Mutating a nanobody against a Providencia phage tail protein

Target, a phage tail protein from Providencia: MAKAKKSNLRDLALSAERSFRTKEIIIPEWDDADVIIREPSIKARMDHQALLDSAGDKELSAIEQTELNIKADVILLIDVLLDKDKEPVFKISDSDAVFETYGPVHSRILNAAFELTMTAEVAKKKLETP

Starting nanobody, numbered sequentially along the chain: EVQLVESGGGVVQPGRSLRLSCAASGFDFGYSSDHWVRQAPGKGLEWIGNIFESGSTNYNPSLKSLVTISRDDSTNTLYLQMNSLRAEDTAIYYCARINYFTPGSGEYSVSWGKGTLVTVSS

A model of the two together, with the target as the first chain:
């Protein structure tokens, strides 16, 4: 391999492709579209939590809480859903449109993204005492 | 809430195989992940692996070649197949269910079974 190109370590460490686990799926509801799901970024998780926290100590109605939860989940959805070229399907500016059409397909996509985050270390934190 | 009951433990000879079962009853909202965890005498908990409702599995890398996790949705039963058992596989084996209320928020609950003892001995 004397002639093989080696990637610069900085470029590898900054690459989203090398930093996130991914999964390819087909979305039958979208005319069998091929999409790539990646695990959520730290920034998306932070933005998600920040939106949930924005209500503070206010007592929200069940409907208001549901709307807030879905709006927060849209942040994650936009972050994790890529097309076959690994480009985001949605932009942040699409948030309202994604919210208005949010349904079972989007929940399935988020579950797939969540499944990518399960490791022995994550499980140990959640499973500390029988 | 979900109730979990393990079965299938006992004394087995080294080199043999064993399948453990975990019967689930009750109801959860949300998205579930079913786990197997074991605890050898004098040791901490060791995560074996999980299976999601989708059927997707993950395994502890050190155990990956020795175990298989599966689920039968018609009987609501989780299985752990263990092959080529060794003395160090002696442990109490627990099943656990993590139910994620909203996957993005990190809210979840955990239900544990009481465990079943597997002793690998000549």
């Amino acid at each position: 391999m004397a002639k093989a190109k080696k990637s610069n370590l900085r470029d590898l460490a900054l690459s989203a492709e090398r930093s996130f686990r991914t999964k390819e799926i087909i979305i039958p509801e979208w005319d069998d579209a091929d999409v790539i799901i990646r695990e959520p970024s730290i920034k998306a998780r932070m933005d998600h939590q920040a939106l949930l926290d924005s209500a503070g100590d206010k007592e929200l109605s069940a409907i208001e809480q549901t709307e807030l939860n879905i709006k927060a989940d849209v942040i994650l959805l936009i972050d994790v859903l890529l097309d076959k070229d690994k480009e985001p399907v949605f932009k942040i500016s699409d948030s309202d449109a994604v919210f208005e059409t949010y349904g079972p397909v989007h929940s399935r996509i988020l579950n797939a993204a969540f499944e990518l985050t399960m490791t022995a270390e994550v499980a140990k934190k959640k499973l500390e005492t029988p | 809430e979900v109730q979990l009951v393990e079965s299938g433990g006992g004394v087995v000879q080294p080199g043999r195989s064993l399948r453990l079962s975990c019967a689930a009853s009750g109801f959860d909202f949300g998205y579930s992940s079913d786990h197997w965890v074991r605890q050898a005498p004098g040791k901490g908990l060791e995560w074996i692996g999980n299976i999601f409702e989708s059927g997707s599995t993950n395994y502890n890398p050190s155990l990956k070649s020795l175990v298989t996790i599966s689920r039968d949705d018609s009987t609501n039963t989780l299985y752990l197949q263990m092959n080529s058992l060794r003395a160090e596989d002696t442990a109490i084996y627990y099943c656990a269910r993590i139910n994620y209320f909203t996957p993005g928020s990190g809210e979840y609950s955990v239900s544990w079974g009481k465990g079943t003892l597997v002793t690998v001995s000549s």

All structures and binding outcomes here came from computed models of the complex, not from measurements.

1. The first candidate carried S32L in CDR1, where Ser32 had no steady target contact. The prediction flagged a possible affinity gain, and this became the working design. Leu32 made no steady contact either, but binder Trp47 and Asn58 now met target Met118, suggesting an indirect effect.

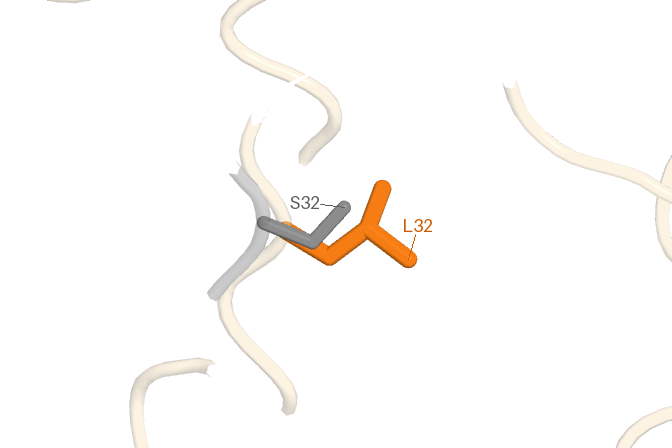
S32L, old side chain gray and new orange, with no target residue (blue in other close-ups) near enough to draw. Throughout, dashed lines are the polar contacts of just the one model drawn; the text goes by what most predictions agree on, which may be fewer bonds.

2. I98L and G104R changed CDR3, where Ile98 lay against target Lys126 and Leu127 and Gly104 grazed Phe114. With both present, the predicted hold loosened sharply. Leu98 kept only Leu127, Arg104 hydrogen-bonded to the backbone of target Gly56, and the pose shifted, costing binder Tyr31 its contacts. Neither mutation could be blamed alone.

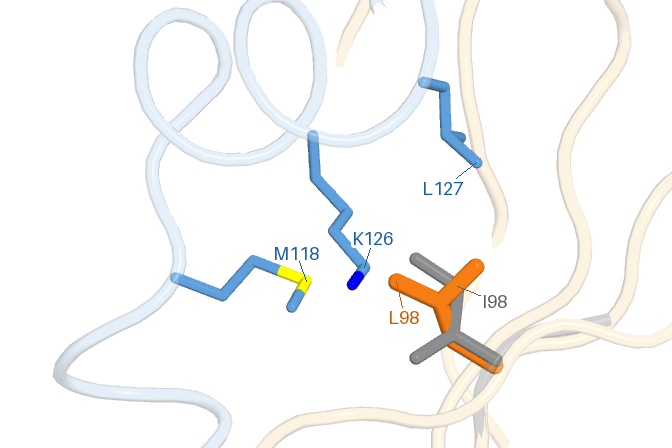
I98L with target Met118, Lys126 and Leu127, the old binder overlaid on the new pose.

3. F52Y in CDR2 came with Y108F in CDR3. Phe52 had touched target Glu115 and Met118, and Tyr108 target Lys126. The candidate was modelled as probably a much worse binder. No reliable pose emerged, so contacts could not explain why.

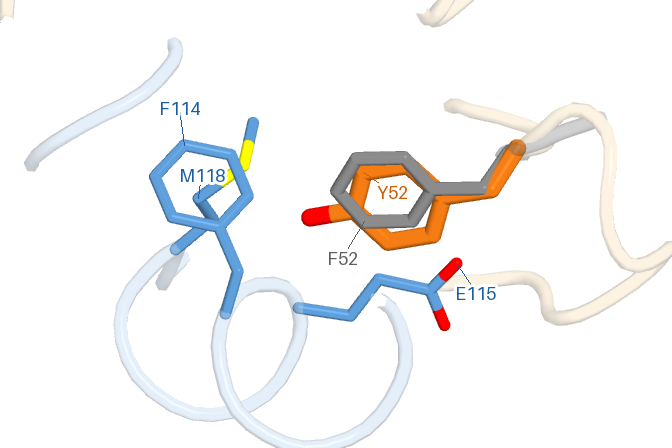
F52Y with target Phe114, Glu115 and Met118.

4. G106E replaced a CDR3 glycine that lacked steady target contact. It was flagged as possibly neutral for predicted affinity and was not kept. Glu106 also found no partner, probably leaving its charge in solvent.

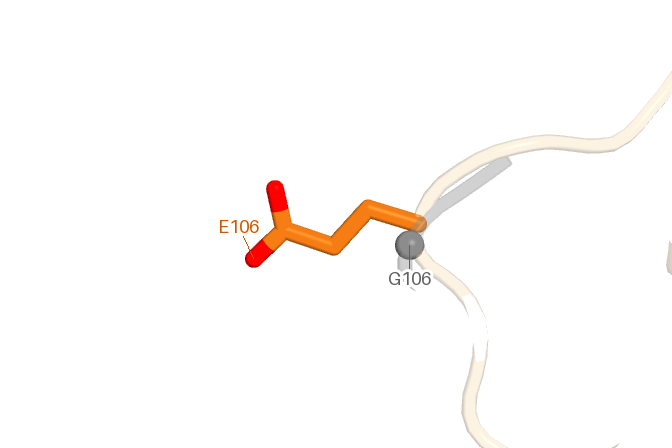
G106E, with no target residue near enough to draw.

5. Y108F alone removed the hydroxyl from the ring resting on target Lys126. Given this mutation, the modelled grip weakened. Phe108 touched target Lys126 and Thr129, but binder Leu45, Val110 and Trp112 each lost a contact nearby, a plausible cause. The milder loss suggested that F52Y had contributed in candidate 3.

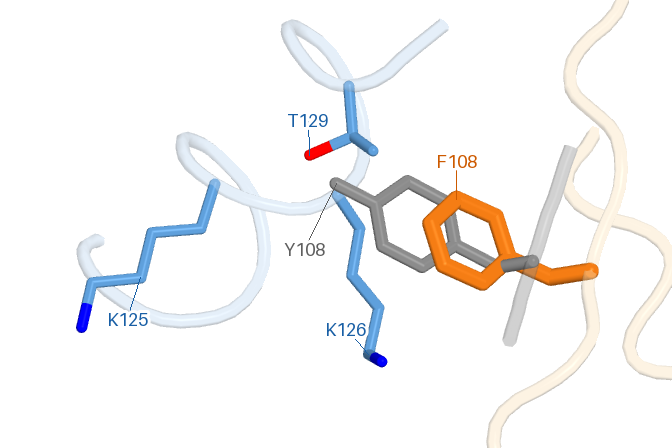
Y108F with target Lys125, Lys126 and Thr129.

6. Y100N replaced a CDR3 ring that touched target Phe114 and Lys126. The prediction marked this as probably a far weaker binder. Asn100 retained only Phe114, the pose moved, and binder Tyr31 lost target Asn111 and Glu115. A small polar amide probably covered this nonpolar surface poorly.

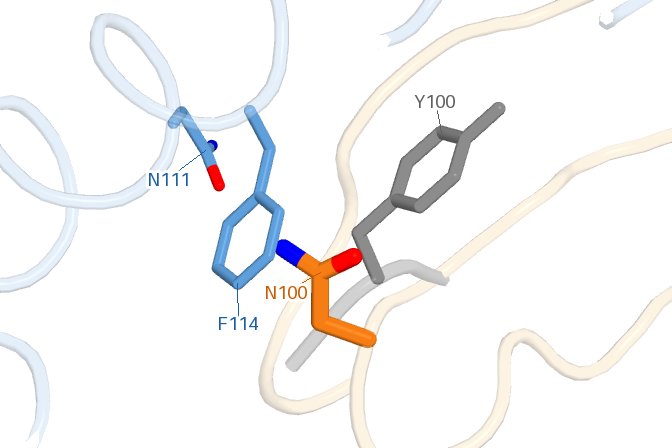
Y100N with target Asn111 and Phe114, the old binder overlaid on the new pose.

7. S56K was paired with Y100M. Ser56 in CDR2 had brushed target Lys23 and Glu115, while Tyr100 met Phe114 and Lys126. Predicted affinity appeared little changed, and neither mutation was kept. In a shifted pose, Met100 added target Met118, while Lys56 sat near the like charge of target Lys23. Better packing may have offset repulsion.

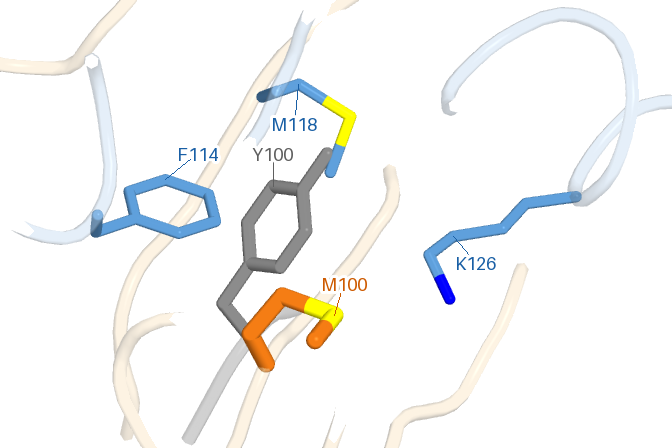
Y100M with target Phe114, Met118 and Lys126, the old binder overlaid on the new pose.

8. Y100L put a branched aliphatic side chain where tyrosine met target Phe114 and Lys126. With it in place, the predicted hold tightened, and it joined the working design. Leu100 settled on target Phe114 and Met118, and the pose shifted, letting the backbone of binder Trp47 hydrogen-bond to target Glu128. Compact, nonpolar leucine probably fitted this patch better than tyrosine or asparagine.

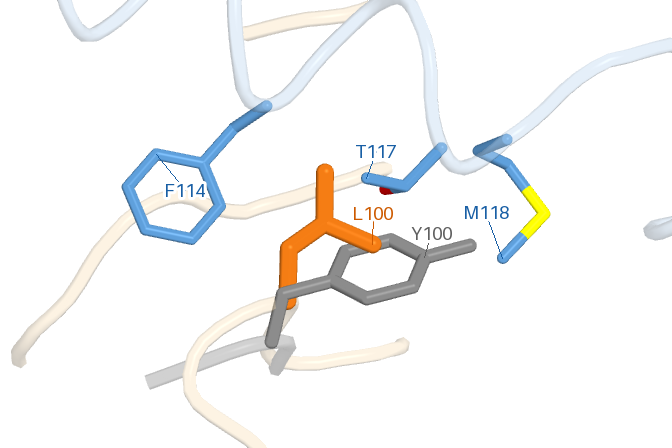
Y100L with target Phe114, Thr117 and Met118, the old binder overlaid on the new pose.

9. N58A removed a CDR2 amide that hydrogen-bonded to the backbone of target Met118. The model indicated a probably much poorer binder. Ala58 made no steady contact, and binder Trp47 lost target Glu128. The amide's bond, which alanine cannot form, had likely helped anchor the pose.

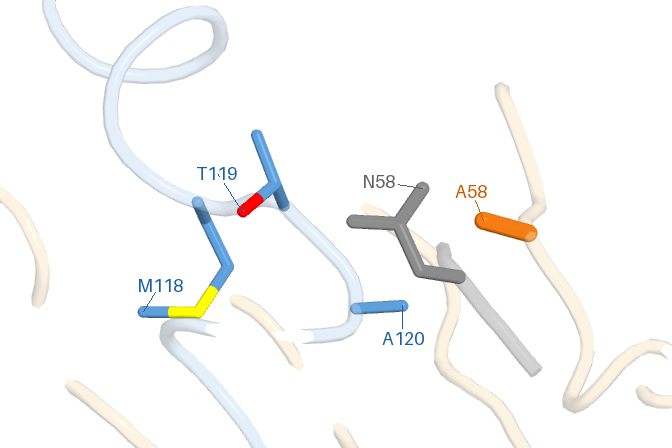
N58A with target Met118, Thr119 and Ala120.

10. F52S replaced the ring lying on target Glu115 and Met118. The prediction flagged a possible large affinity loss. Ser52 had no steady contact and the nanobody adopted a different pose, suggesting that the ring had helped position it.

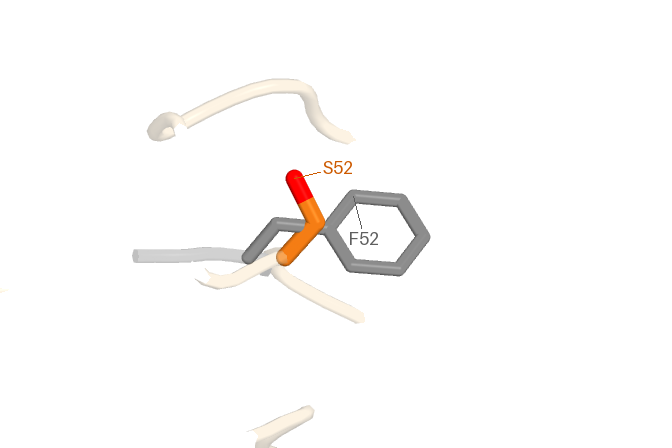
F52S, the old binder overlaid on the new pose, with no target residue near enough to draw.

11. S54K changed the CDR2 serine hydrogen-bonded to target Glu115. Once lysine was present, the computed hold loosened greatly. No dependable pose remained to explain this, though lysine may have been too long for the site despite its complementary charge.

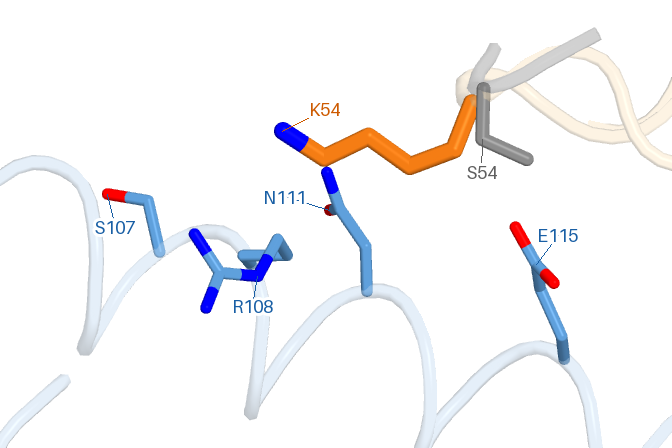
S54K overlaid on the earlier pose, with target Ser107, Arg108, Asn111 and Glu115.

12. F52W enlarged the ring against target Glu115 and Met118. This was probably a far worse binder, by prediction. Trp52 kept both contacts and bonded to the Glu115 backbone, but the pose shifted and framework contacts with target Leu127 and Glu128 were lost. The extra bulk seemingly cost more elsewhere than it gained locally.

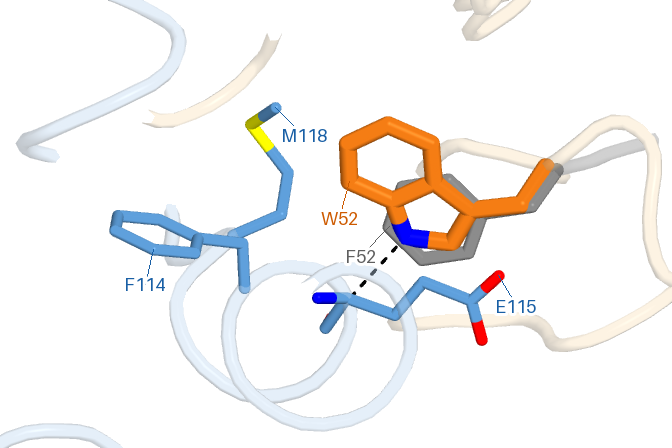
F52W with target Phe114, Glu115 and Met118, the old binder overlaid on the new pose.

13. F52V and N58D together altered the ring on target Glu115 and Met118 and the amide bonded to the Met118 backbone. A possible steep drop in computed affinity was flagged. Val52 reached only Glu115, and Asp58 merely grazed Met118. Weaker engagement of that methionine was a likely cause, though the mutations' shares were unresolved.

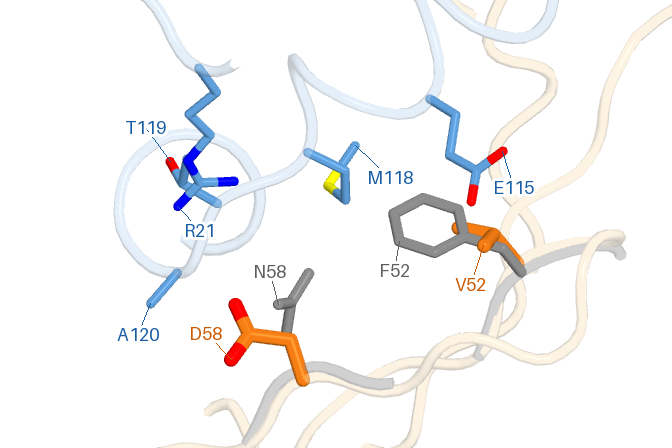
F52V and N58D with target Arg21, Glu115, Met118, Thr119 and Ala120, the old binder overlaid on the new pose.

14. F29S in CDR1 and G106F in CDR3 replaced two residues without steady target contacts. With both present, the modelled grip strengthened, and both entered the working design. Ser29 stayed out of contact, while Phe106 lay against target Arg45 and Met46, and binder Phe101 also gained Arg45. The added packing plausibly helped, but neither mutation was tested alone.

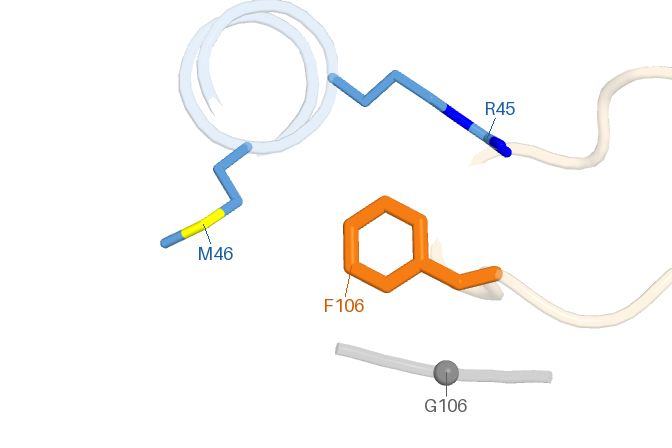
G106F with target Arg45 and Met46.

15. N50P came with F106Y. Asn50 in CDR2 had skimmed target Met118, and Phe106 had rested on Arg45 and Met46. The prediction pointed to a probably much weaker binder. Pro50 made no steady contact, Tyr106 moved to target His48, Leu76 and Phe114, hydrogen-bonding to His48, and binder Tyr31 lost its packing. Backbone strain from proline or the relocated ring could have been responsible.

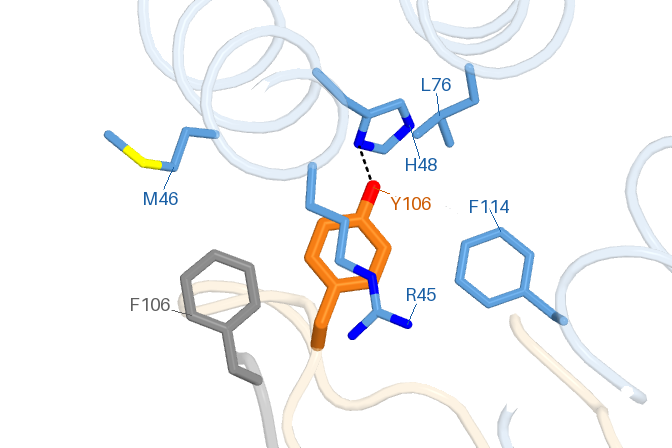
F106Y with target Arg45, Met46, His48, Leu76 and Phe114.

16. Y31F removed the hydroxyl from a CDR1 ring touching target Leu110, Asn111 and Phe114. It was flagged as possibly making no difference to predicted affinity and was not kept. Phe31 preserved those contacts, so the ring probably mattered more than the hydroxyl.

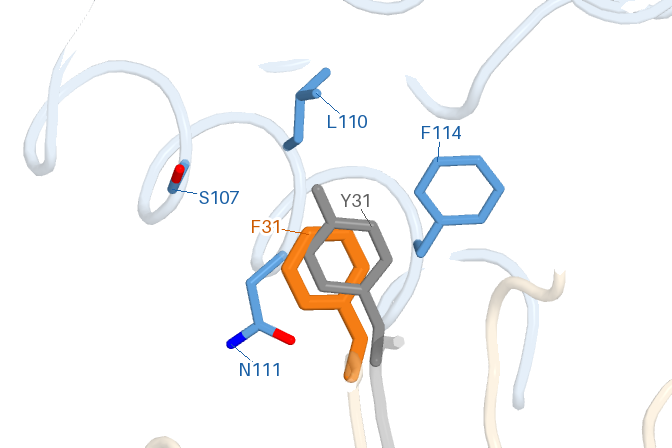
Y31F with target Ser107, Leu110, Asn111 and Phe114.

17. S33D added a charge in CDR1, where serine lightly touched target Met118. With aspartate there, the predicted hold slackened markedly. Asp33 still only brushed Met118, while binder Tyr31 traded target Leu110 for Glu115 and binder Trp47 lost target Glu128. A carboxylate was probably costly beside this nonpolar surface.

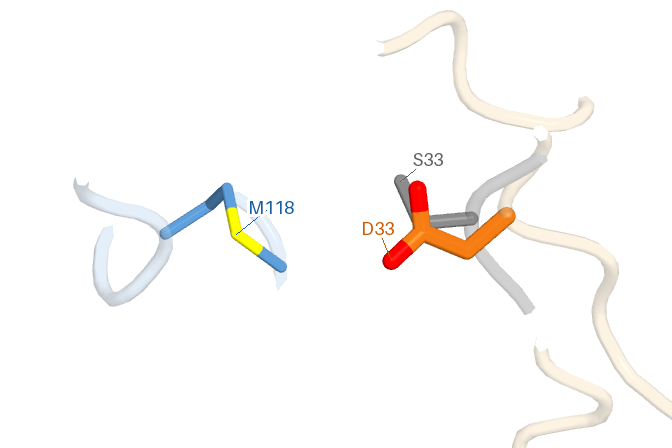
S33D with target Met118.

18. L100Y restored tyrosine where leucine now touched target Phe114, Glu115 and Met118. The candidate was modelled as probably a far poorer binder. Tyr100 lost Glu115, and hydrogen bonds from binder Gly104 and Tyr108 changed partners. The larger ring likely disturbed the seating of CDR3, consistent with candidate 8.

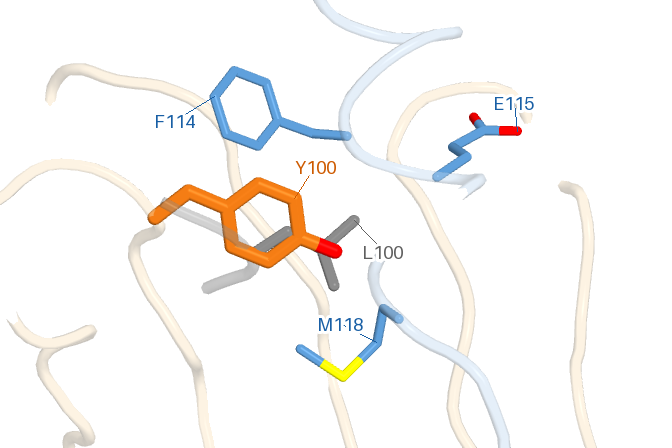
L100Y with target Phe114, Glu115 and Met118.

The best design was candidate 14, carrying F29S, S32L, Y100L and G106F. It was predicted to bind far better than the starting nanobody, with a confidently modelled interface.

Final sequence: EVQLVESGGGVVQPGRSLRLSCAASGFDSGYLSDHWVRQAPGKGLEWIGNIFESGSTNYNPSLKSLVTISRDDSTNTLYLQMNSLRAEDTAIYYCARINLFTPGSFEYSVSWGKGTLVTVSS

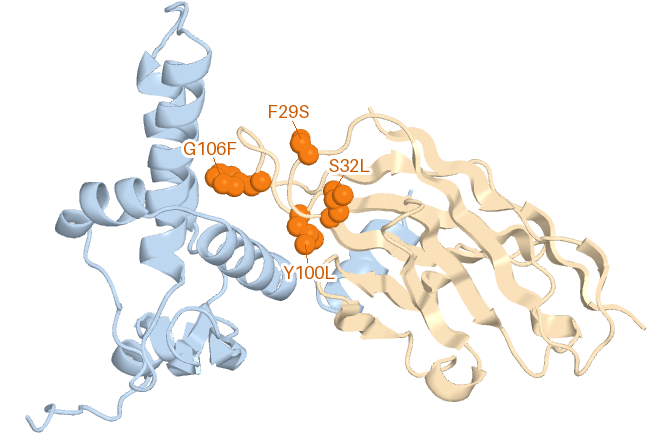
The final complex, target pale blue and binder pale orange, with side chains differing from the start as orange spheres.

The predictions favored nonpolar cover for target Phe114, Met118 and Leu127. On the binder, that meant leucine at 100, phenylalanine at 52 and an aromatic ring at 31, alongside His35, Ile98 and Val110, with framework Val37, Leu45, Trp47 and Trp112 against the target's C-terminal stretch. Short polar side chains suited binder positions 54 and 58, where serine bonded to target Glu115 and asparagine to the Met118 backbone. Tyrosine was preferred over phenylalanine at binder position 108. Binder Phe101 and Phe106 extended the interface to target Arg45, although Phe106 was only introduced alongside F29S.

The predictions disfavored shrinking or enlarging binder Phe52, asparagine or tyrosine at 100, alanine at 58, lysine at 54 and aspartate at 33. They also gave reason to distrust a new hydrogen bond when it came at the expense of established contacts elsewhere.